# Editing a nanobody against a Paraburkholderia HicB-family protein

The target was a predicted nuclease of the RNase H fold, HicB family, from Paraburkholderia, possibly a single domain of it.

Target sequence: MNILTIDNHRAVVTYDPDTDMLRGEFLGLNGGADFYASDIPTLKAEGSRSLAAFLEVCKENGIDPFRHFSGRFNARINPELHARAVETAAAEGISLNQLIERAIEHEVMT

Starting nanobody: QVQLVESGGGLVQAEGSLRLSCLVSGDVFGYSLLGWYRQAPGKQREFVARIFVSGRTEYADSVRGRFTISKDNSKKTLYLQMGSLQPEDTAVYYCRLVSGGSYWGQGTQVTVSS

The predicted pose of the binder on its target:
Amino acid sequence: MNILTIDNHRAVVTYDPDTDMLRGEFLGLNGGADFYASDIPTLKAEGSRSLAAFLEVCKENGIDPFRHFSGRFNARINPELHARAVETAAAEGISLNQLIERAIEHEVMT
Amino acid sequence: QVQLVESGGGLVQAEGSLRLSCLVSGDVFGYSLLGWYRQAPGKQREFVARIFVSGRTEYADSVRGRFTISKDNSKKTLYLQMGSLQPEDTAVYYCRLVSGGSYWGQGTQVTVSS
Repeated sequence: MNILTIDNHRAVVTYDPDTDMLRGEFLGLNGGADFYASDIPTLKAEGSRSLAAFLEVCKENGIDPFRHFSGRFNARINPELHARAVETAAAEGISLNQLIERAIEHEVMT
Repeated sequence: QVQLVESGGGLVQAEGSLRLSCLVSGDVFGYSLLGWYRQAPGKQREFVARIFVSGRTEYADSVRGRFTISKDNSKKTLYLQMGSLQPEDTAVYYCRLVSGGSYWGQGTQVTVSS
């Protein structure tokens, strides 16, 4: 996974076969401010312009430009796995939520 | 909920001019890659022109020098000024907005008679 930093914002860079160009996708924005070019220097310039345009549109419309996460979500998992998670949490003296947060941290931080 | 509506197509004689418009619903217009494509009967849809957020433009070789893509952010409208039209420019013209995915208009017919 290729990451660029543009004006202190991270973007994932991939090849886009539909346009036959490089595509940048900003992480953490409340919307799509994708940018395109055929080389890295041009892509960085396009990214800066796309980000600026996105932020201005958000400002004009009273929209928060950044995604926010409450830490609350719903999940549907295998019932047997669910039971084992409850048992494991109880055995360790922690809540199910604490077990789940630890498991998620292990998966996304390593 | 992005909608694109083309207009300005029609019948024109060779060497004539047309201006196509594409009205886009939504503020995504201001930070999206925009373009025009065309499809003649029995052929694959082909790229015509695109305009980047920066204002930089690219054209298919077949239209370079004859067509000009532009946009008006305040009107959320994409334009294609077509000059020196030839019968081989006859096609349905589609506007396209690219933002995470592609959005397409319904198309407008351009017919160039000799």

All structures, and all gains or losses in binding, were computed rather than measured.

## Step 1: Y to F at position 31

Predicted affinity following Y to F at position 31 turned out much lower. In the parent, this CDR1 tyrosine lay against target G32, A33, A53, F54 and V57; with phenylalanine, no reliable complex emerged. The hydroxyl apparently mattered, although these contacts did not reveal why.

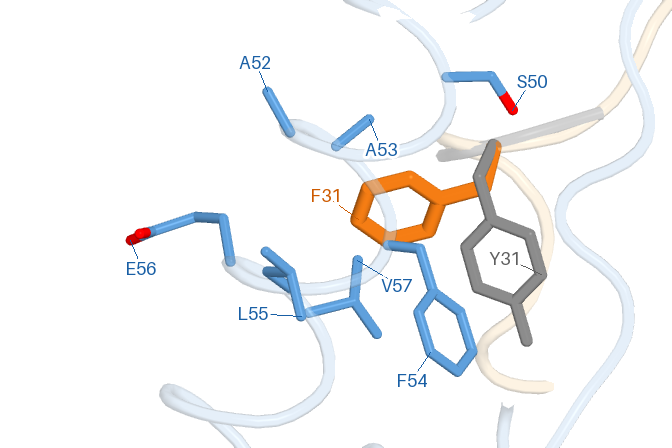
Y (gray) to F (orange) at position 31, overlaid on the parent's pose, with target residues including A53, F54 and V57 in blue. Dashes in these pictures mark polar contacts in a single prediction; a bond that most other predictions lack is treated as absent in the text.

## Step 2: L to P at position 33

In modelled binding, the variant with L to P at position 33 was severely impaired. The CDR1 leucine had rested on target Y36, whereas the variant could not be placed with confidence. Proline may have removed that packing or distorted the backbone.

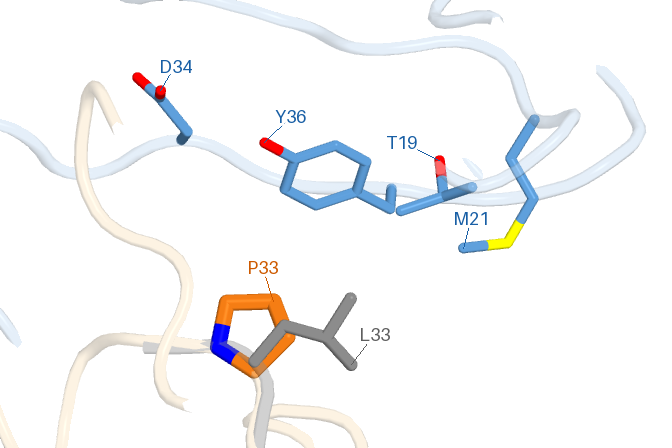
L to P at position 33, overlaid on the parent's pose near target M21 and Y36.

## Step 3: D to R at position 27 and V to P at position 98

D to R at position 27 and V to P at position 98 were tried together; binding rose, according to the model. In CDR1, R27 retained contact with target V57 and reached I63, giving up aspartate's hydrogen bond to N61. In CDR3, P98 kept target Y36 and added T19, while binder S99 lost its hydrogen bond to the target G32 backbone. Broader packing may have outweighed the lost bonds, but neither edit could be credited alone. Both were carried forward.

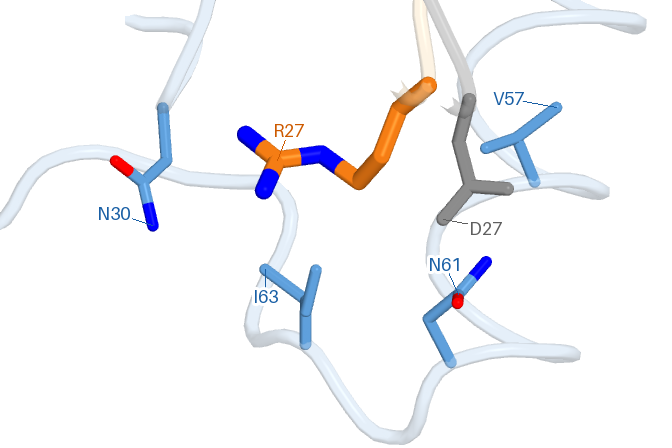
D to R at position 27, with target V57, N61 and I63.

## Step 4: Y to E at position 31

Edited from Y to E at position 31, the binder was expected to bind less strongly. Glutamate retained only target F54 among tyrosine's partners, and binder R27 left target I63. A charged side chain probably suited this largely nonpolar patch poorly.

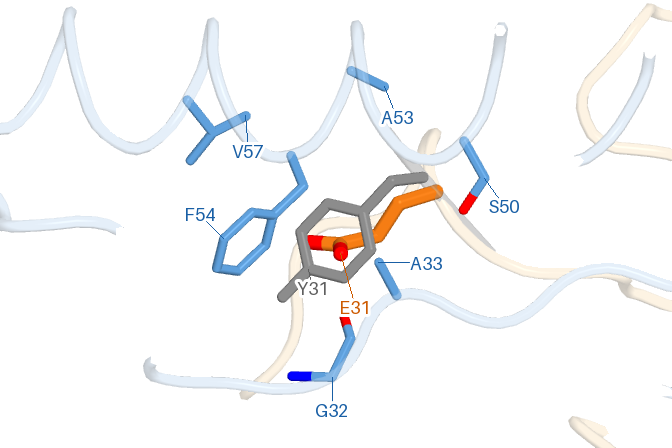
Y to E at position 31, with target A53, F54 and V57.

## Step 5: R to H at position 50

Computed affinity after R to H at position 50 was far lower. The CDR2 arginine had leaned on target M21; histidine met Y36 instead, and the pose shifted. Binder Y31 moved onto target N61 and I63, while binder R27 lost its packing. Histidine may have lacked the reach to hold the original arrangement.

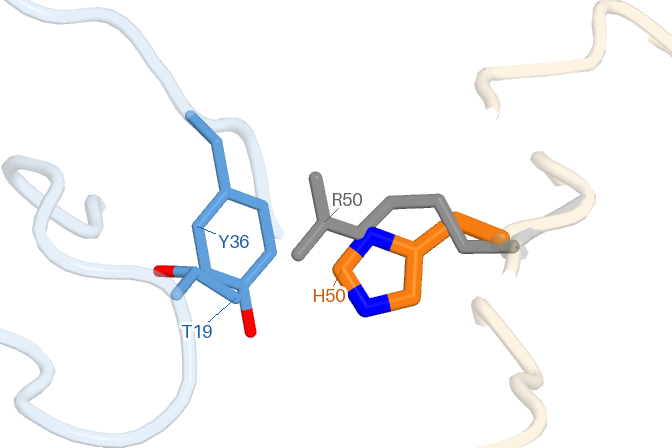
R to H at position 50, with the parent overlaid on the new pose near target T19 and Y36.

## Step 6: R to S at position 96

The variant with R to S at position 96 was greatly impaired in predicted binding. This CDR3 arginine had formed a salt bridge with target D18. Short, neutral serine made no lasting contact, suggesting that the charge pair was valuable.

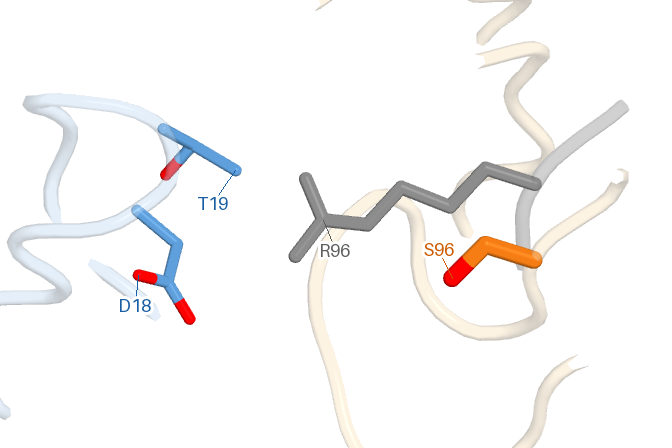
R to S at position 96, with target D18 and T19.

## Step 7: S to D at position 102

S to D at position 102 was tried; modelled binding dropped sharply. The CDR3 serine had only grazed target D18. Aspartate put a second negative charge beside it, probably causing repulsion.

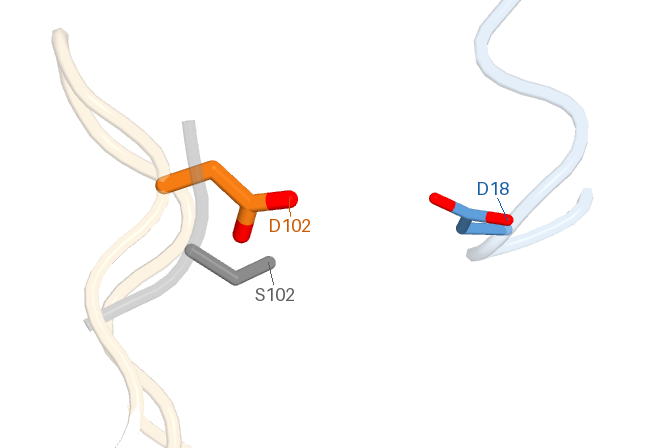
S to D at position 102, with target D18.

## Step 8: R to K at position 50

With R to K at position 50, the nanobody was predicted to bind far less strongly. Arginine had contacted target M21, but lysine yielded no dependable pose. Positive charge alone seemed insufficient; arginine's length and flat guanidinium group may both have counted.

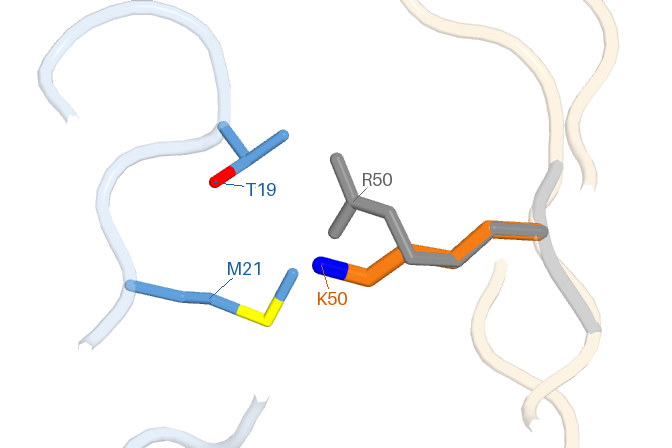
R to K at position 50, overlaid on the parent's pose near target T19 and M21.

## Step 9: P to T at position 98

Predicted affinity following P to T at position 98 came out higher. Threonine kept target Y36 but released T19. Binder S99 regained its hydrogen bond to target G32, and binder S54 met target R49, although binder Y31 and V53 lost some contacts. Removing proline's constraint may have let CDR3 settle better. This variant became the parent.

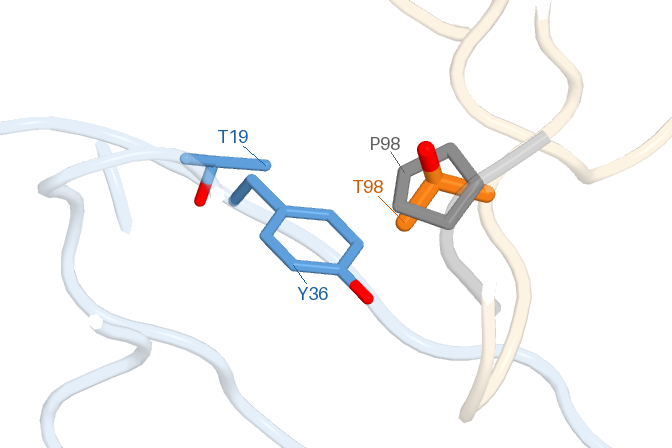
P to T at position 98, with target T19 and Y36.

## Step 10: F to Y at position 52

In computed binding, the variant with F to Y at position 52 was impaired. Either ring at this CDR2 position sat against target M21, Y36 and E46, but binder S99 lost its bond to target G32. The hydroxyl gained no partner and may have been costly to bury.

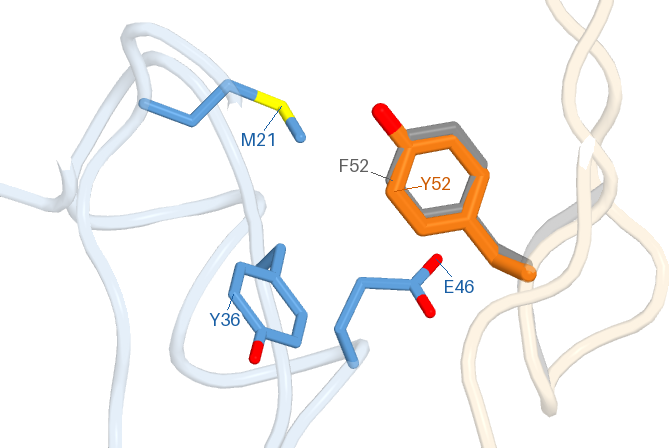
F to Y at position 52, with target M21, Y36 and E46.

## Step 11: L to A at position 33

When L to A at position 33 was tried, predicted binding fell steeply. The model found no convincing complex, plausibly because alanine was too small to replace leucine against target Y36.

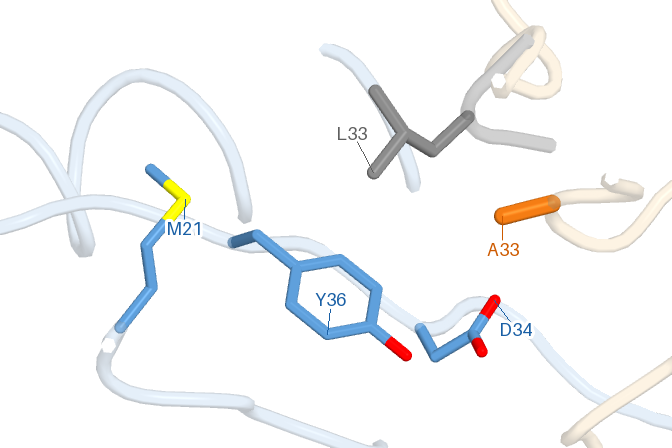
L to A at position 33, with target M21, D34 and Y36.

## Step 12: S to Q at position 99

Edited from S to Q at position 99, the binder was expected to bind more strongly. Serine had hydrogen-bonded to the target G32 backbone. Glutamine instead lay along target G32, A33 and D34 and bonded to the D34 backbone. Its extra length probably let it combine packing with a polar contact. The edit was kept.

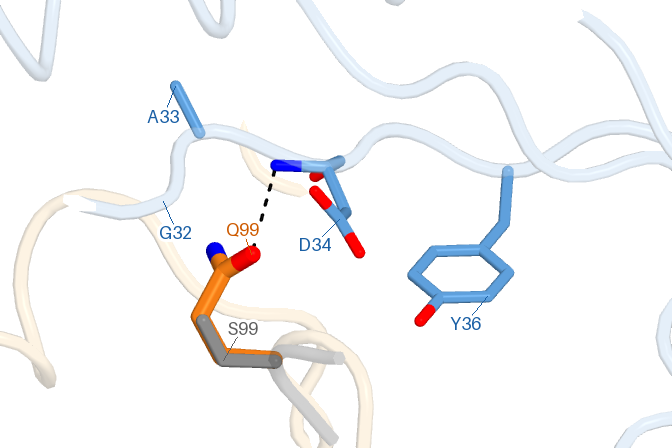
S to Q at position 99, with target G32, A33 and D34.

## Step 13: G to D at position 100

Modelled affinity after G to D at position 100 proved much lower. The CDR3 glycine had made backbone hydrogen bonds to target R23, D34 and Y36. Aspartate kept only the D34 bond and formed a salt bridge with R23, but approached the target's acidic E25. Binder R27 and Y31 also lost packing. These costs apparently outweighed both the bridge and new CDR2 contacts.

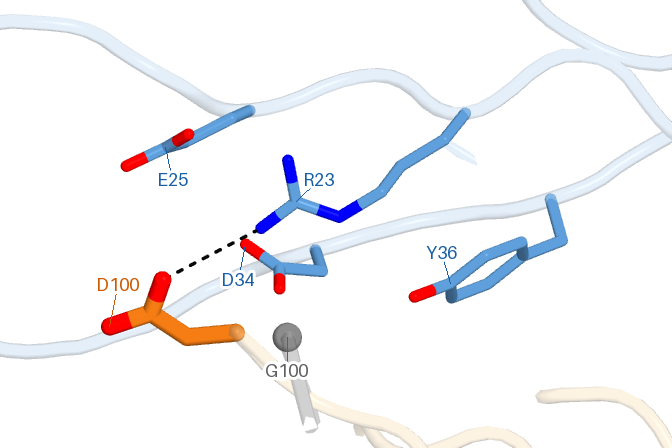
G to D at position 100, with target R23, E25, D34 and Y36.

## Step 14: V to I at position 28

The variant with V to I at position 28 was badly impaired in predicted binding. Neither residue touched the target consistently, yet binder R27, Y31 and Q99 lost contact with target V57, A53 and A33, respectively. The added bulk may have acted indirectly by reshaping CDR1.

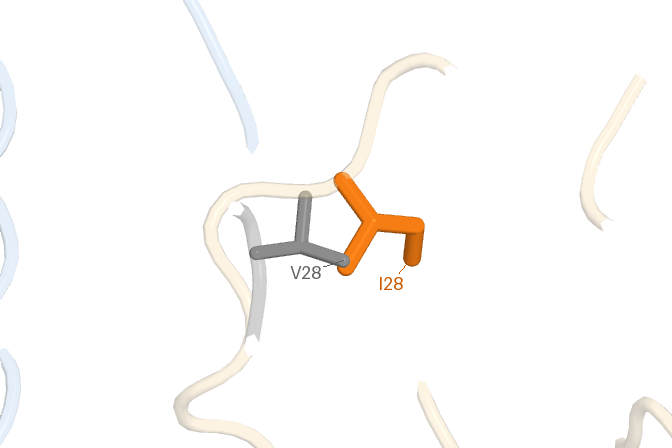
V to I at position 28, with no target residue close enough to draw.

## Step 15: L to I at position 33

L to I at position 33 was tried; computed binding dropped heavily. Leucine's fit against target Y36 gave way to an uncertain pose. Together with proline and alanine, this suggested that leucine's particular shape mattered beyond its hydrophobicity.

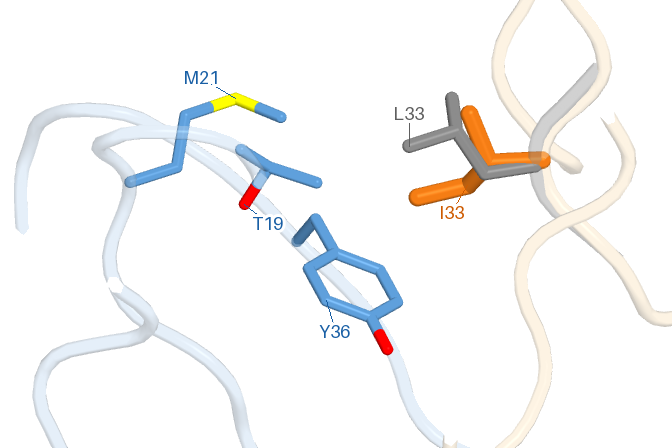
L to I at position 33, overlaid on the parent's pose near target M21 and Y36.

## Step 16: V to T at position 53

With V to T at position 53, the nanobody was predicted to bind much less strongly. The CDR2 valine had touched target S50, while the variant had no trustworthy placement. As the side chains are similar in size, added polarity was the likely cause.

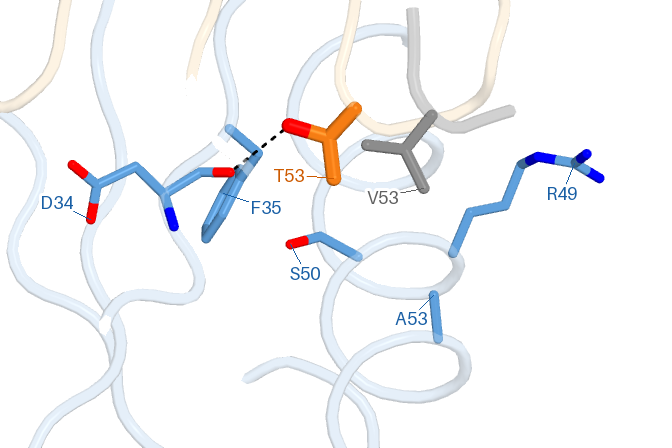
V to T at position 53, with target R49, S50 and A53.

## The resulting design and the target's preferences

The best design came from step 12 and was predicted to bind far better than the starting nanobody. Its net edits were D to R at position 27, V to T at position 98 and S to Q at position 99.

Final sequence: QVQLVESGGGLVQAEGSLRLSCLVSGRVFGYSLLGWYRQAPGKQREFVARIFVSGRTEYADSVRGRFTISKDNSKKTLYLQMGSLQPEDTAVYYCRLTQGGSYWGQGTQVTVSS

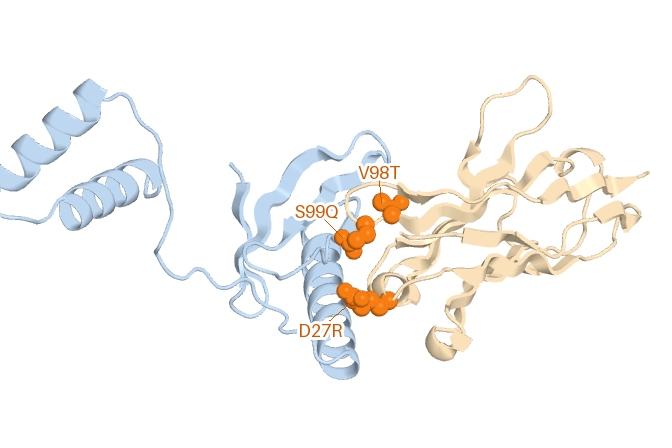
The final complex, with the target in pale blue, the binder in pale orange and side chains differing from the start as orange spheres.

The predictions favored closely fitted packing: binder Y31, hydroxyl included, over target A53, F54 and V57; binder L33 and F52 against target Y36; binder R50 on target M21; and nonpolar binder V53 by target S50. Binder R27 covered target V57 and I63, although that edit was never tested alone.

In CDR3, they favored threonine over proline at 98, glutamine at 99 to reach the target backbone, and glycine at 100. Arginine was preferred to serine at 96, though its salt bridge to target D18 was not among the final contacts. In CDR2, binder S54 and R56 made polar contacts with target E46 but were never edited.

The predictions disfavored acidic side chains near target D18 or E25 or on the nonpolar patch around F54. They also penalized seemingly conservative edits at binder positions 28, 31, 33, 50, 52 and 53, where chemical similarity was a poor guide to fit.